Designing a minibinder for a Pinctada maxima Kunitz protein

The starting design is a helical minibinder of 69 residues. It lays its first two helices against BPTI/Kunitz domain-containing protein 1 from Pinctada maxima, covering a patch of strands, nearby loops and a helix. Structures and outcomes alike come from computation, not from experiment.

Target sequence: KYPPGPIYPHRPIYPIQPVYPDHCPGVCYIACPNGNIHDRNGCPICRCRPDECTLPRKIGPCRASIPRYYFNFVTKRCELFFWGGCQPNKNNFETIYDCQGYCGYAERRYPYPYVKRTY

Starting design: SREAEEEKFREILEALRLTLEAGDLDELREKIEKLESMPETQRVLRNNPELRRQFEEIVREHERRMRER

Modelled complex:
């Protein structure tokens, strides 16, 4: 938990009883040319998606069919593809978890977080 | 190892489910066809009935959605 953005006059504590535990935390101040990385809950974090994640998938010239993962910049998801076995580009990950850690998880469409007060 | 092949296949199944949920039916068909051609897949399906059931569920739902489009 961290405060978003600029200083505010106070920090109210809003106990969010577990109605929706997946509200996104604060706002990222960094302009990211490839967008922000999204965490496992689909929320943006203050980290820019690396340029490698914009590379197209590269099958390569070899004739193997090795299951690998790449970040699809159009769908914004890590997706399976079958790599030929040689000459990879940097958008080629051995596990889906490696791909998601480096390029991010799928975006989630969420209503904006809301705050409830308990007194 | 058998355990390693099964764990990789579990990851593959999760990736296929994501493709199905996204509605990318032509991409899913191509991935299913490629997987079915691989000996590693056939070993997993033969040796692990639960993973076979999960894979068949994805294939059946894919076929259903192809027919409805």
């Amino acid at each position: 938990k961290y405060p978003p953005g600029p200083i505010y006059p106070h920090r109210p504590i809003y106990p969010i009883q577990p109605v929706y535990p997946d509200h996104c935390p604060g706002v990222c101040y960094i302009a990211c040319p490839n967008g922000n990385i999204h965490d496992r809950n689909g929320c943006p974090i203050c980290r820019c998606r690396p340029d490698e994640c914009t590379l197209p998938r590269k099958i390569g010239p070899c004739r193997a069919s090795i299951p690998r993962y790449y970040f699809n910049f159009v769908t914004k998801r890590c997706e399976l593809f079958f790599w030929g076995g040689c000459q990879p580009n940097k958008n080629n990950f051995e596990t889906i978890y490696d791909c998601q850690g480096y390029c991010g998880y799928a975006e989630r469409r969420y209503p904006y977080p809301y705050v409830k007060r308990t007194y | 190892s058998r355990e390693a092949e099964e764990e990789k296949f579990r990851e593959i199944l999760e990736a296929l489910r994501l493709t199905l949920e996204a509605g990318d039916l032509d991409e899913l068909r191509e991935k299913i066809e490629k997987l079915e051609s691989m000996p590693e897949t056939q070993r997993v399906l033969r040796n692990n009935p639960e993973l076979r059931r999960q894979f068949e569920e994805i294939v059946r739902e894919h076929e259903r959605r192809m027919r409805e489009r």

Binder I12, K31, K34, L35 and M38 cover a nonpolar patch made of target P67, L80 and F82, and K34 also hydrogen bonds to target S65. Binder E11 rests on target T95 and Y97. Binder D24 and E27 form salt bridges with target R77 and R57, respectively. Every mutation is made in the binder, on the best design so far, called the template.

Does K31->L strengthen or weaken the modelled complex?

Prediction: It does neither, and the template stays. In helix 2, leucine keeps lysine's contact with target L80 but loses F82. Helix 1 gains packing on target Y69 while binder E27 loses its salt bridge, so gains and losses may cancel.

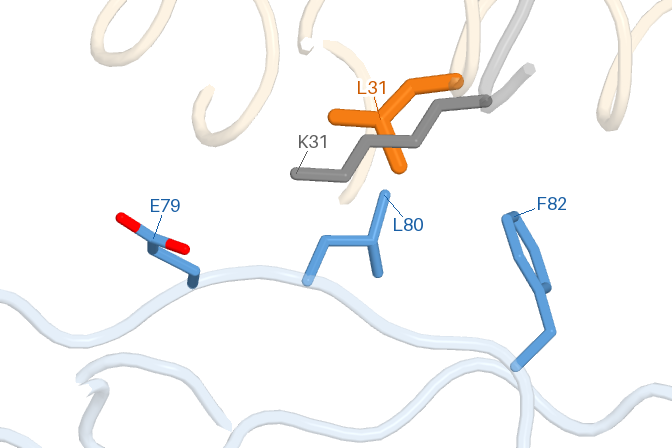
K31->L beside target E79, L80 and F82, with the old side chain gray, the new one orange and target residues blue. Dashes in these pictures mark polar contacts in a single prediction; the text goes by what most predictions agree on, which may be fewer bonds.

Assume E27->Y is introduced. Is binding predicted to drop?

Prediction: Yes, sharply. The mutation removes the helix 2 charge that pairs with target R57, and the binder can no longer be placed reliably.

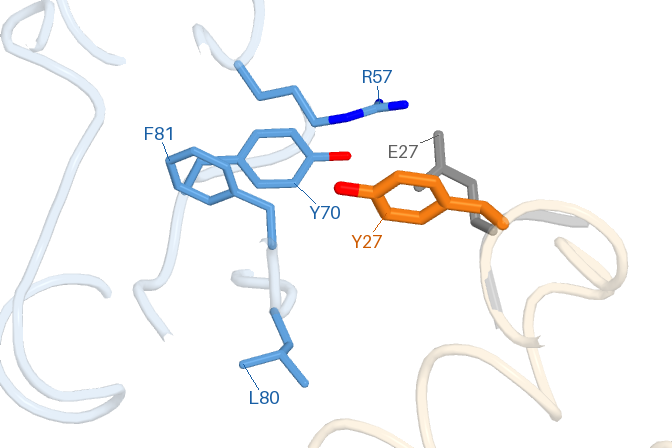
E27->Y with target R57, Y70, L80 and F81, the old binder overlaid on the new pose.

If L18->Y and K31->L are adopted, are they worth keeping for binding?

Prediction: No, expected binding declines. Binder L18 in helix 1 only grazes target R77 and I96, whereas tyrosine packs against both, and the binder shifts. Position 31 still touches target L80 and F82. Since K31->L alone is neutral, the bulky tyrosine is the likelier cause.

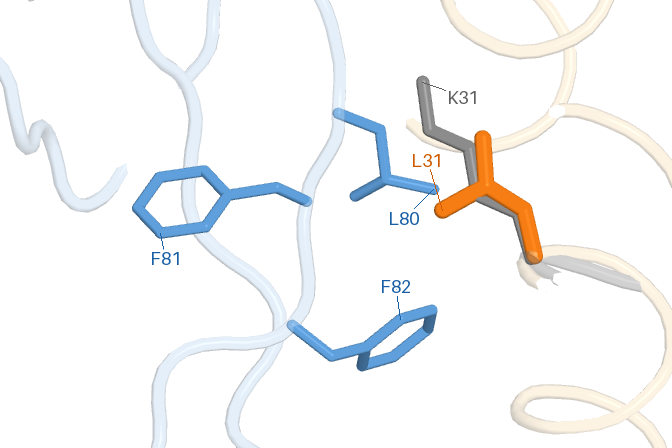
K31->L with target L80, F81 and F82, the old binder overlaid on the new pose.

Do L18->Y and E27->Y together strengthen or weaken the complex?

Prediction: They greatly weaken the modelled complex. The design has no dependable pose, as with E27->Y alone, so a larger residue near target I96 does not rescue it.

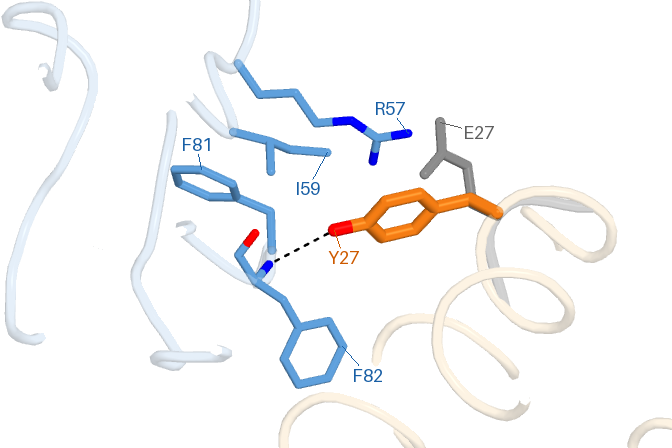
E27->Y with target R57, I59, F81 and F82, the old binder overlaid on the new pose.

Assume E11->I and K34->P are introduced. Is binding predicted to drop?

Prediction: Yes, steeply, and the binder's placement becomes uncertain. Proline cannot offer lysine's hydrogen bond to target S65 and may disrupt helix 2, while isoleucine removes the acid beside target T95 and Y97. Either could be responsible.

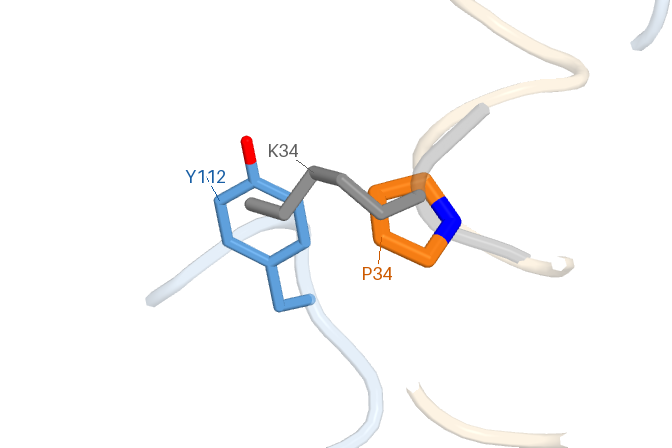
K34->P with target Y112, the old binder overlaid on the new pose.

If E11->D is adopted, is it worth keeping for binding?

Prediction: Yes, computed binding improves greatly, and this design becomes the template. The shorter acid keeps target Y97 and exchanges T95 for Y69. As the binder shifts, its I12 gains a backbone hydrogen bond to target Y69, its A15 meets the same tyrosine, and its E14 reaches target I96. Shortening the side chain plausibly lets helix 1 seat better.

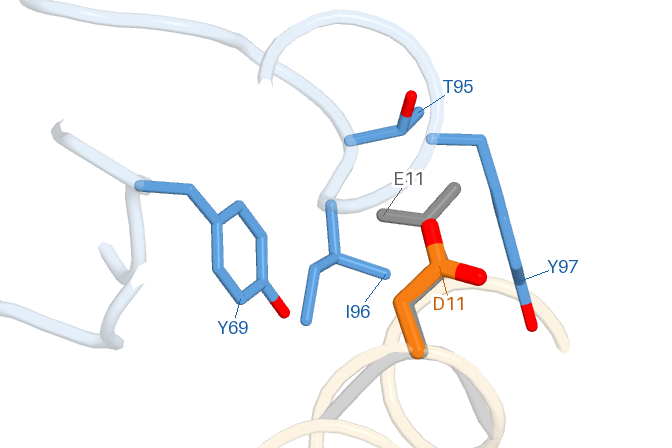
E11->D with target Y69, T95, I96 and Y97, the old binder overlaid on the new pose.

On this template, do L18->Y and E27->Y strengthen or weaken the complex?

Prediction: They again weaken the modelled complex severely. Binder E27 now lies near the like charge of target E79, and binder L18 skims target R77, I96 and Q100. Removing a repulsion might seem helpful, but the paired tyrosines leave no trustworthy pose to interpret.

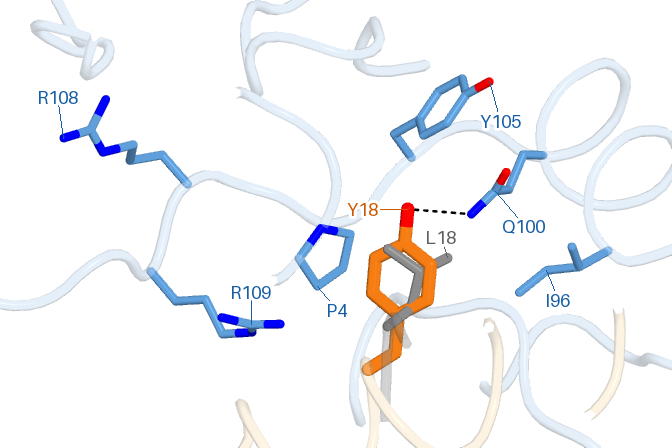
L18->Y with target I96, Q100, Y105 and R108.

Assume D11->I and K34->F are introduced. Is binding predicted to drop?

Prediction: Yes, by a wide margin, with no clear docking position. The design gives up the aspartate against target Y69 and Y97 and the lysine bonded to target S65. Nonpolar replacements may suit these sites poorly, though their effects cannot be separated.

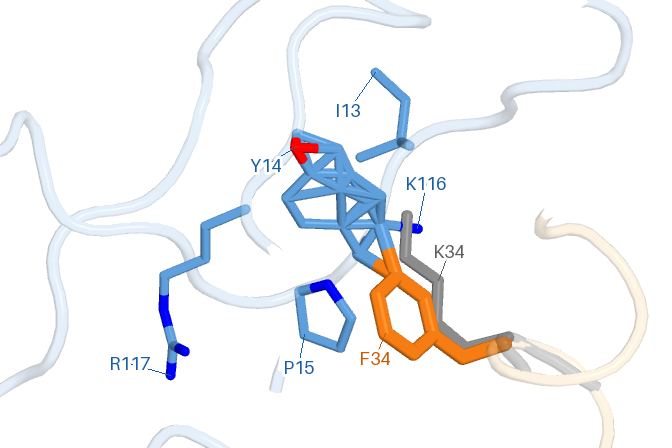
K34->F with target I13, Y14, P15, K116 and R117, the old binder overlaid on the new pose.

If L18->Y alone is adopted, is it worth keeping for binding?

Prediction: No, expected binding falls a long way. Where leucine makes only glancing contact, tyrosine packs against target I96, hydrogen bonds to Q100 and makes a backbone hydrogen bond with R77. These added contacts do not explain the loss; the ring may push the binder into a poorer position.

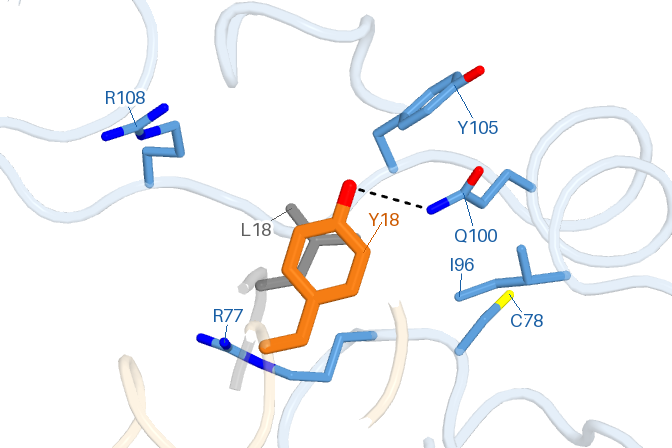
L18->Y with target R77, C78, I96 and Q100.

Does E27->Y alone strengthen or weaken this template's complex?

Prediction: It weakens the computed complex greatly. Tyrosine replaces the repulsion from target E79 with packing on E79 and R117, and hydrogen bonds to the target L80 backbone. However, the binder moves and its D11 leaves target Y97, so the cost may lie away from the mutation.

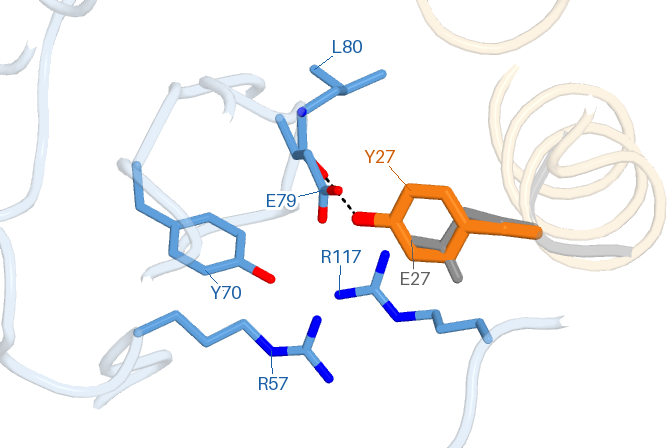
E27->Y with target R57, E79, L80 and R117, the old binder overlaid on the new pose.

Assume K31->N is introduced. Is binding predicted to drop?

Prediction: No, it is predicted to stay level, and the template is unchanged. Asparagine touches target L80 as lysine does, while target Y97 trades binder D11 for E14. Position 31 appears to tolerate both polar and nonpolar side chains.

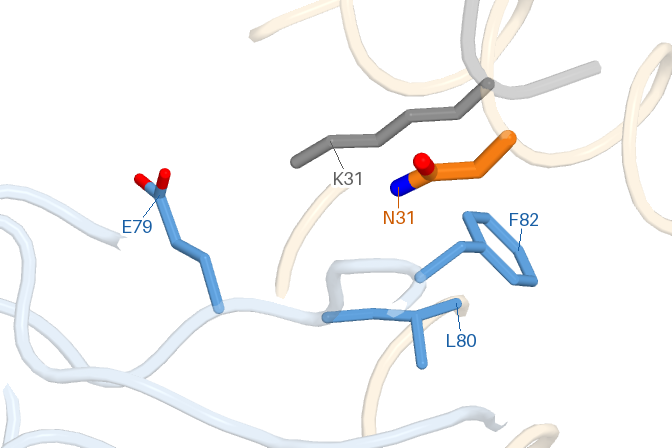
K31->N with target E79, L80 and F82.

If I12->F and K31->W are adopted, are they worth keeping for binding?

Prediction: No, modelled binding declines heavily, and no convincing pose emerges. Both original residues lie against target L80, with binder I12 also on target P67. Two large rings may overcrowd this patch, although neither is tested alone.

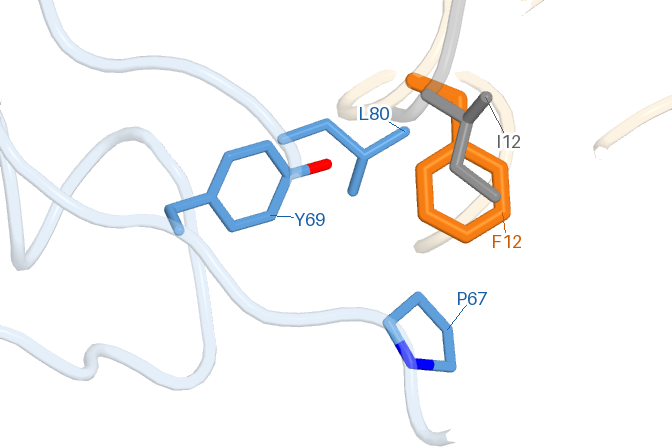
I12->F with target P67, Y69 and L80.

Do E14->T and K31->L strengthen or weaken the complex?

Prediction: They strengthen the modelled complex slightly, and both enter the template. The pose shifts, but binder position 14 still touches target I96 and position 31 still touches target L80. Uncharged side chains may suit these nonpolar partners better, though neither mutation can take the credit alone.

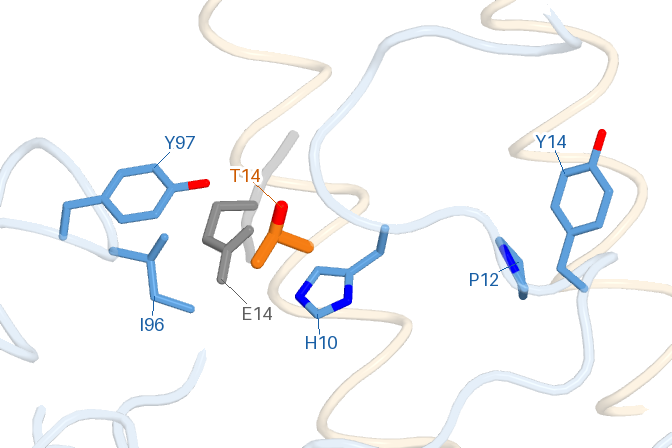
E14->T with target Y14, I96 and Y97.

Assume R10->E and D24->E are introduced. Is binding predicted to drop?

Prediction: No, it is expected to hold about level, and neither is kept. Binder position 10 has no lasting target contact with either charge. The longer acid in the loop at 24 preserves the salt bridge to target R77 and remains close to E79. New contacts from binder E21 to target R109 and Y119 bring no evident benefit.

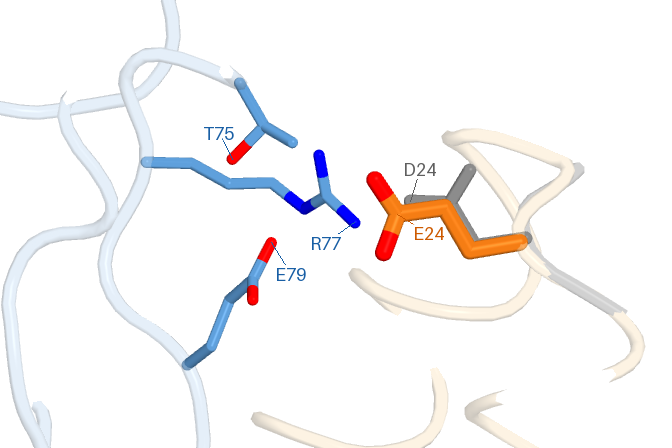
D24->E with target T75, R77 and E79.

If K8->V and L35->F are adopted, are they worth keeping for binding?

Prediction: No, computed binding drops sharply, and the pose is unresolved. Binder K8 only brushes target Y69, whereas binder L35 sits against target F82. Phenylalanine may crowd that contact, or valine, a poor helix former, may unsettle helix 1.

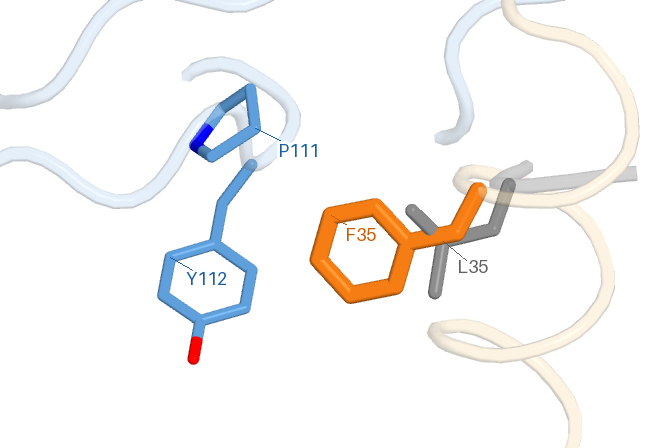
L35->F with target P111 and Y112, the old binder overlaid on the new pose.

Do A22->E and M38->N strengthen or weaken the complex?

Prediction: They weaken the modelled complex greatly. Alanine hardly reaches target R77, while glutamate forms salt bridges with R77 and R109, but binder D24 loses its own bridge. In the loop, asparagine trades methionine's packing on target P67 and F82 for a hydrogen bond to the S65 backbone. Helix 1 also loses packing on target Y69 and I96, so the polar gains may not repay what is given up.

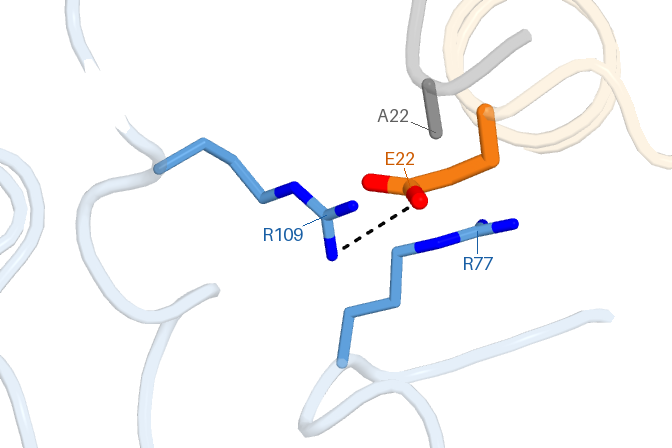
A22->E with target R77 and R109.

Assume E57->W is introduced. Is binding predicted to drop?

Prediction: No, predicted binding barely moves, and the template stays. In helix 4, glutamate only grazes target I13, and tryptophan finds no steady partner. The position probably lies too far out to matter.

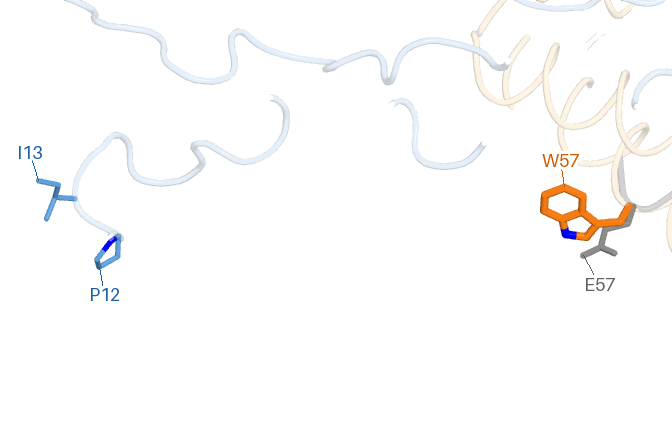
E57->W with target P12 and I13.

If D11->E and E27->Y are adopted, are they worth keeping for binding?

Prediction: Yes, expected binding improves slightly, and both join the template. Glutamate keeps aspartate's current contacts with target I96 and Y97, adds T95 and hydrogen bonds to the I96 backbone. Tyrosine exchanges a salt bridge with target R57 for packing against it, ends the repulsion from E79 and bonds to the L80 backbone. Binder A15, L18 and A22 gain packing on target L80, R77 and T75, while binder D24 loses its bridge. Each mutation is disfavored alone on earlier templates, so the gain probably depends on their pairing or on binder T14 and L31.

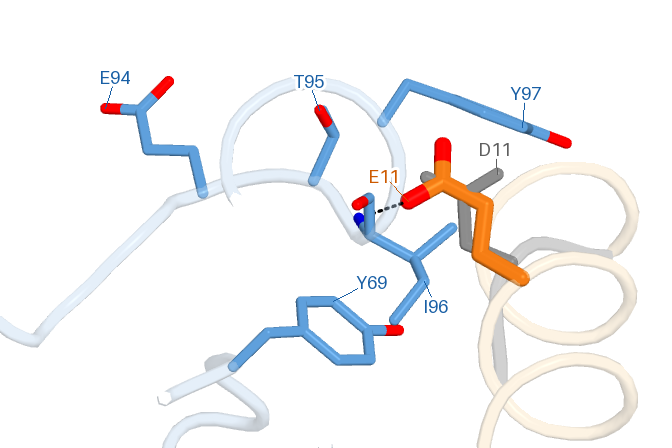
D11->E with target Y69, T95, I96 and Y97.

Do E21->Y and L31->V strengthen or weaken the complex?

Prediction: They weaken the computed complex severely. Valine retains leucine's contacts with target L80 and F82. Binder position 21 goes from skimming target R77 to packing on target P9 and K116 and bonding to the P9 backbone. Helix 1 loses packing on target L80 and R77, which suggests it is drawn out of its seat.

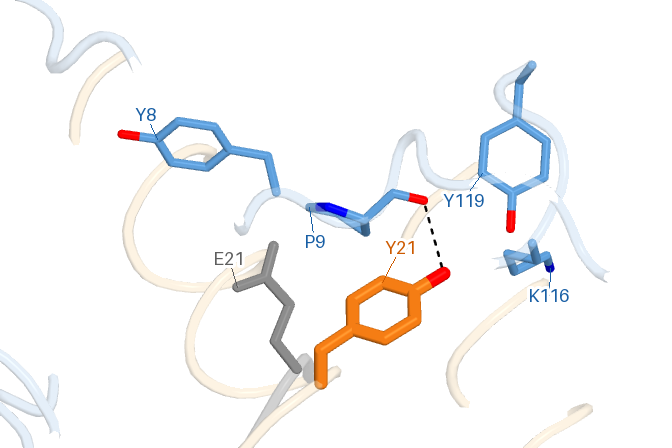
E21->Y with target Y8, P9, K116 and Y119, the old binder overlaid on the new pose.

The best design overall carries E14->T, E27->Y and K31->L, with position 11 back at glutamate. It has a confidently modelled interface and is predicted to bind far better than the starting design.

Final design: SREAEEEKFREILTALRLTLEAGDLDYLRELIEKLESMPETQRVLRNNPELRRQFEEIVREHERRMRER

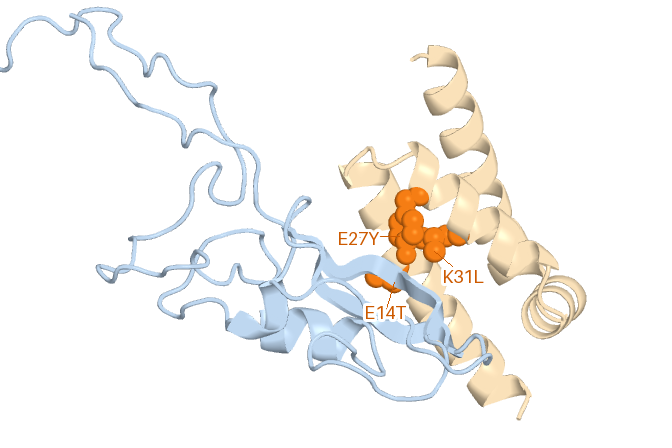
The final complex, with the target pale blue, the binder pale orange and side chains that differ from the start as orange spheres.

The predictions favor a binder that covers target P67, L80 and F82 with aliphatic side chains, as binder I12, L31, L35 and M38 do, while its K34 hydrogen bonds to target S65. They also favor helix 1 seated along target Y69, I96 and Y97, with an acid at 11, threonine at 14 and a small alanine at 15. The preferred length of that acid depends on the surrounding design, and tyrosine at 27 is favored only alongside binder E11, T14 and L31.

The predictions argue against tyrosine at binder position 18 in every setting tried. Less directly, because these mutations come in pairs, they discourage aromatic rings at 12, 21, 31, 34 and 35, isoleucine at 11, proline at 34 and asparagine at 38. Above all, they favor preserving the central packing over adding contacts at the rim.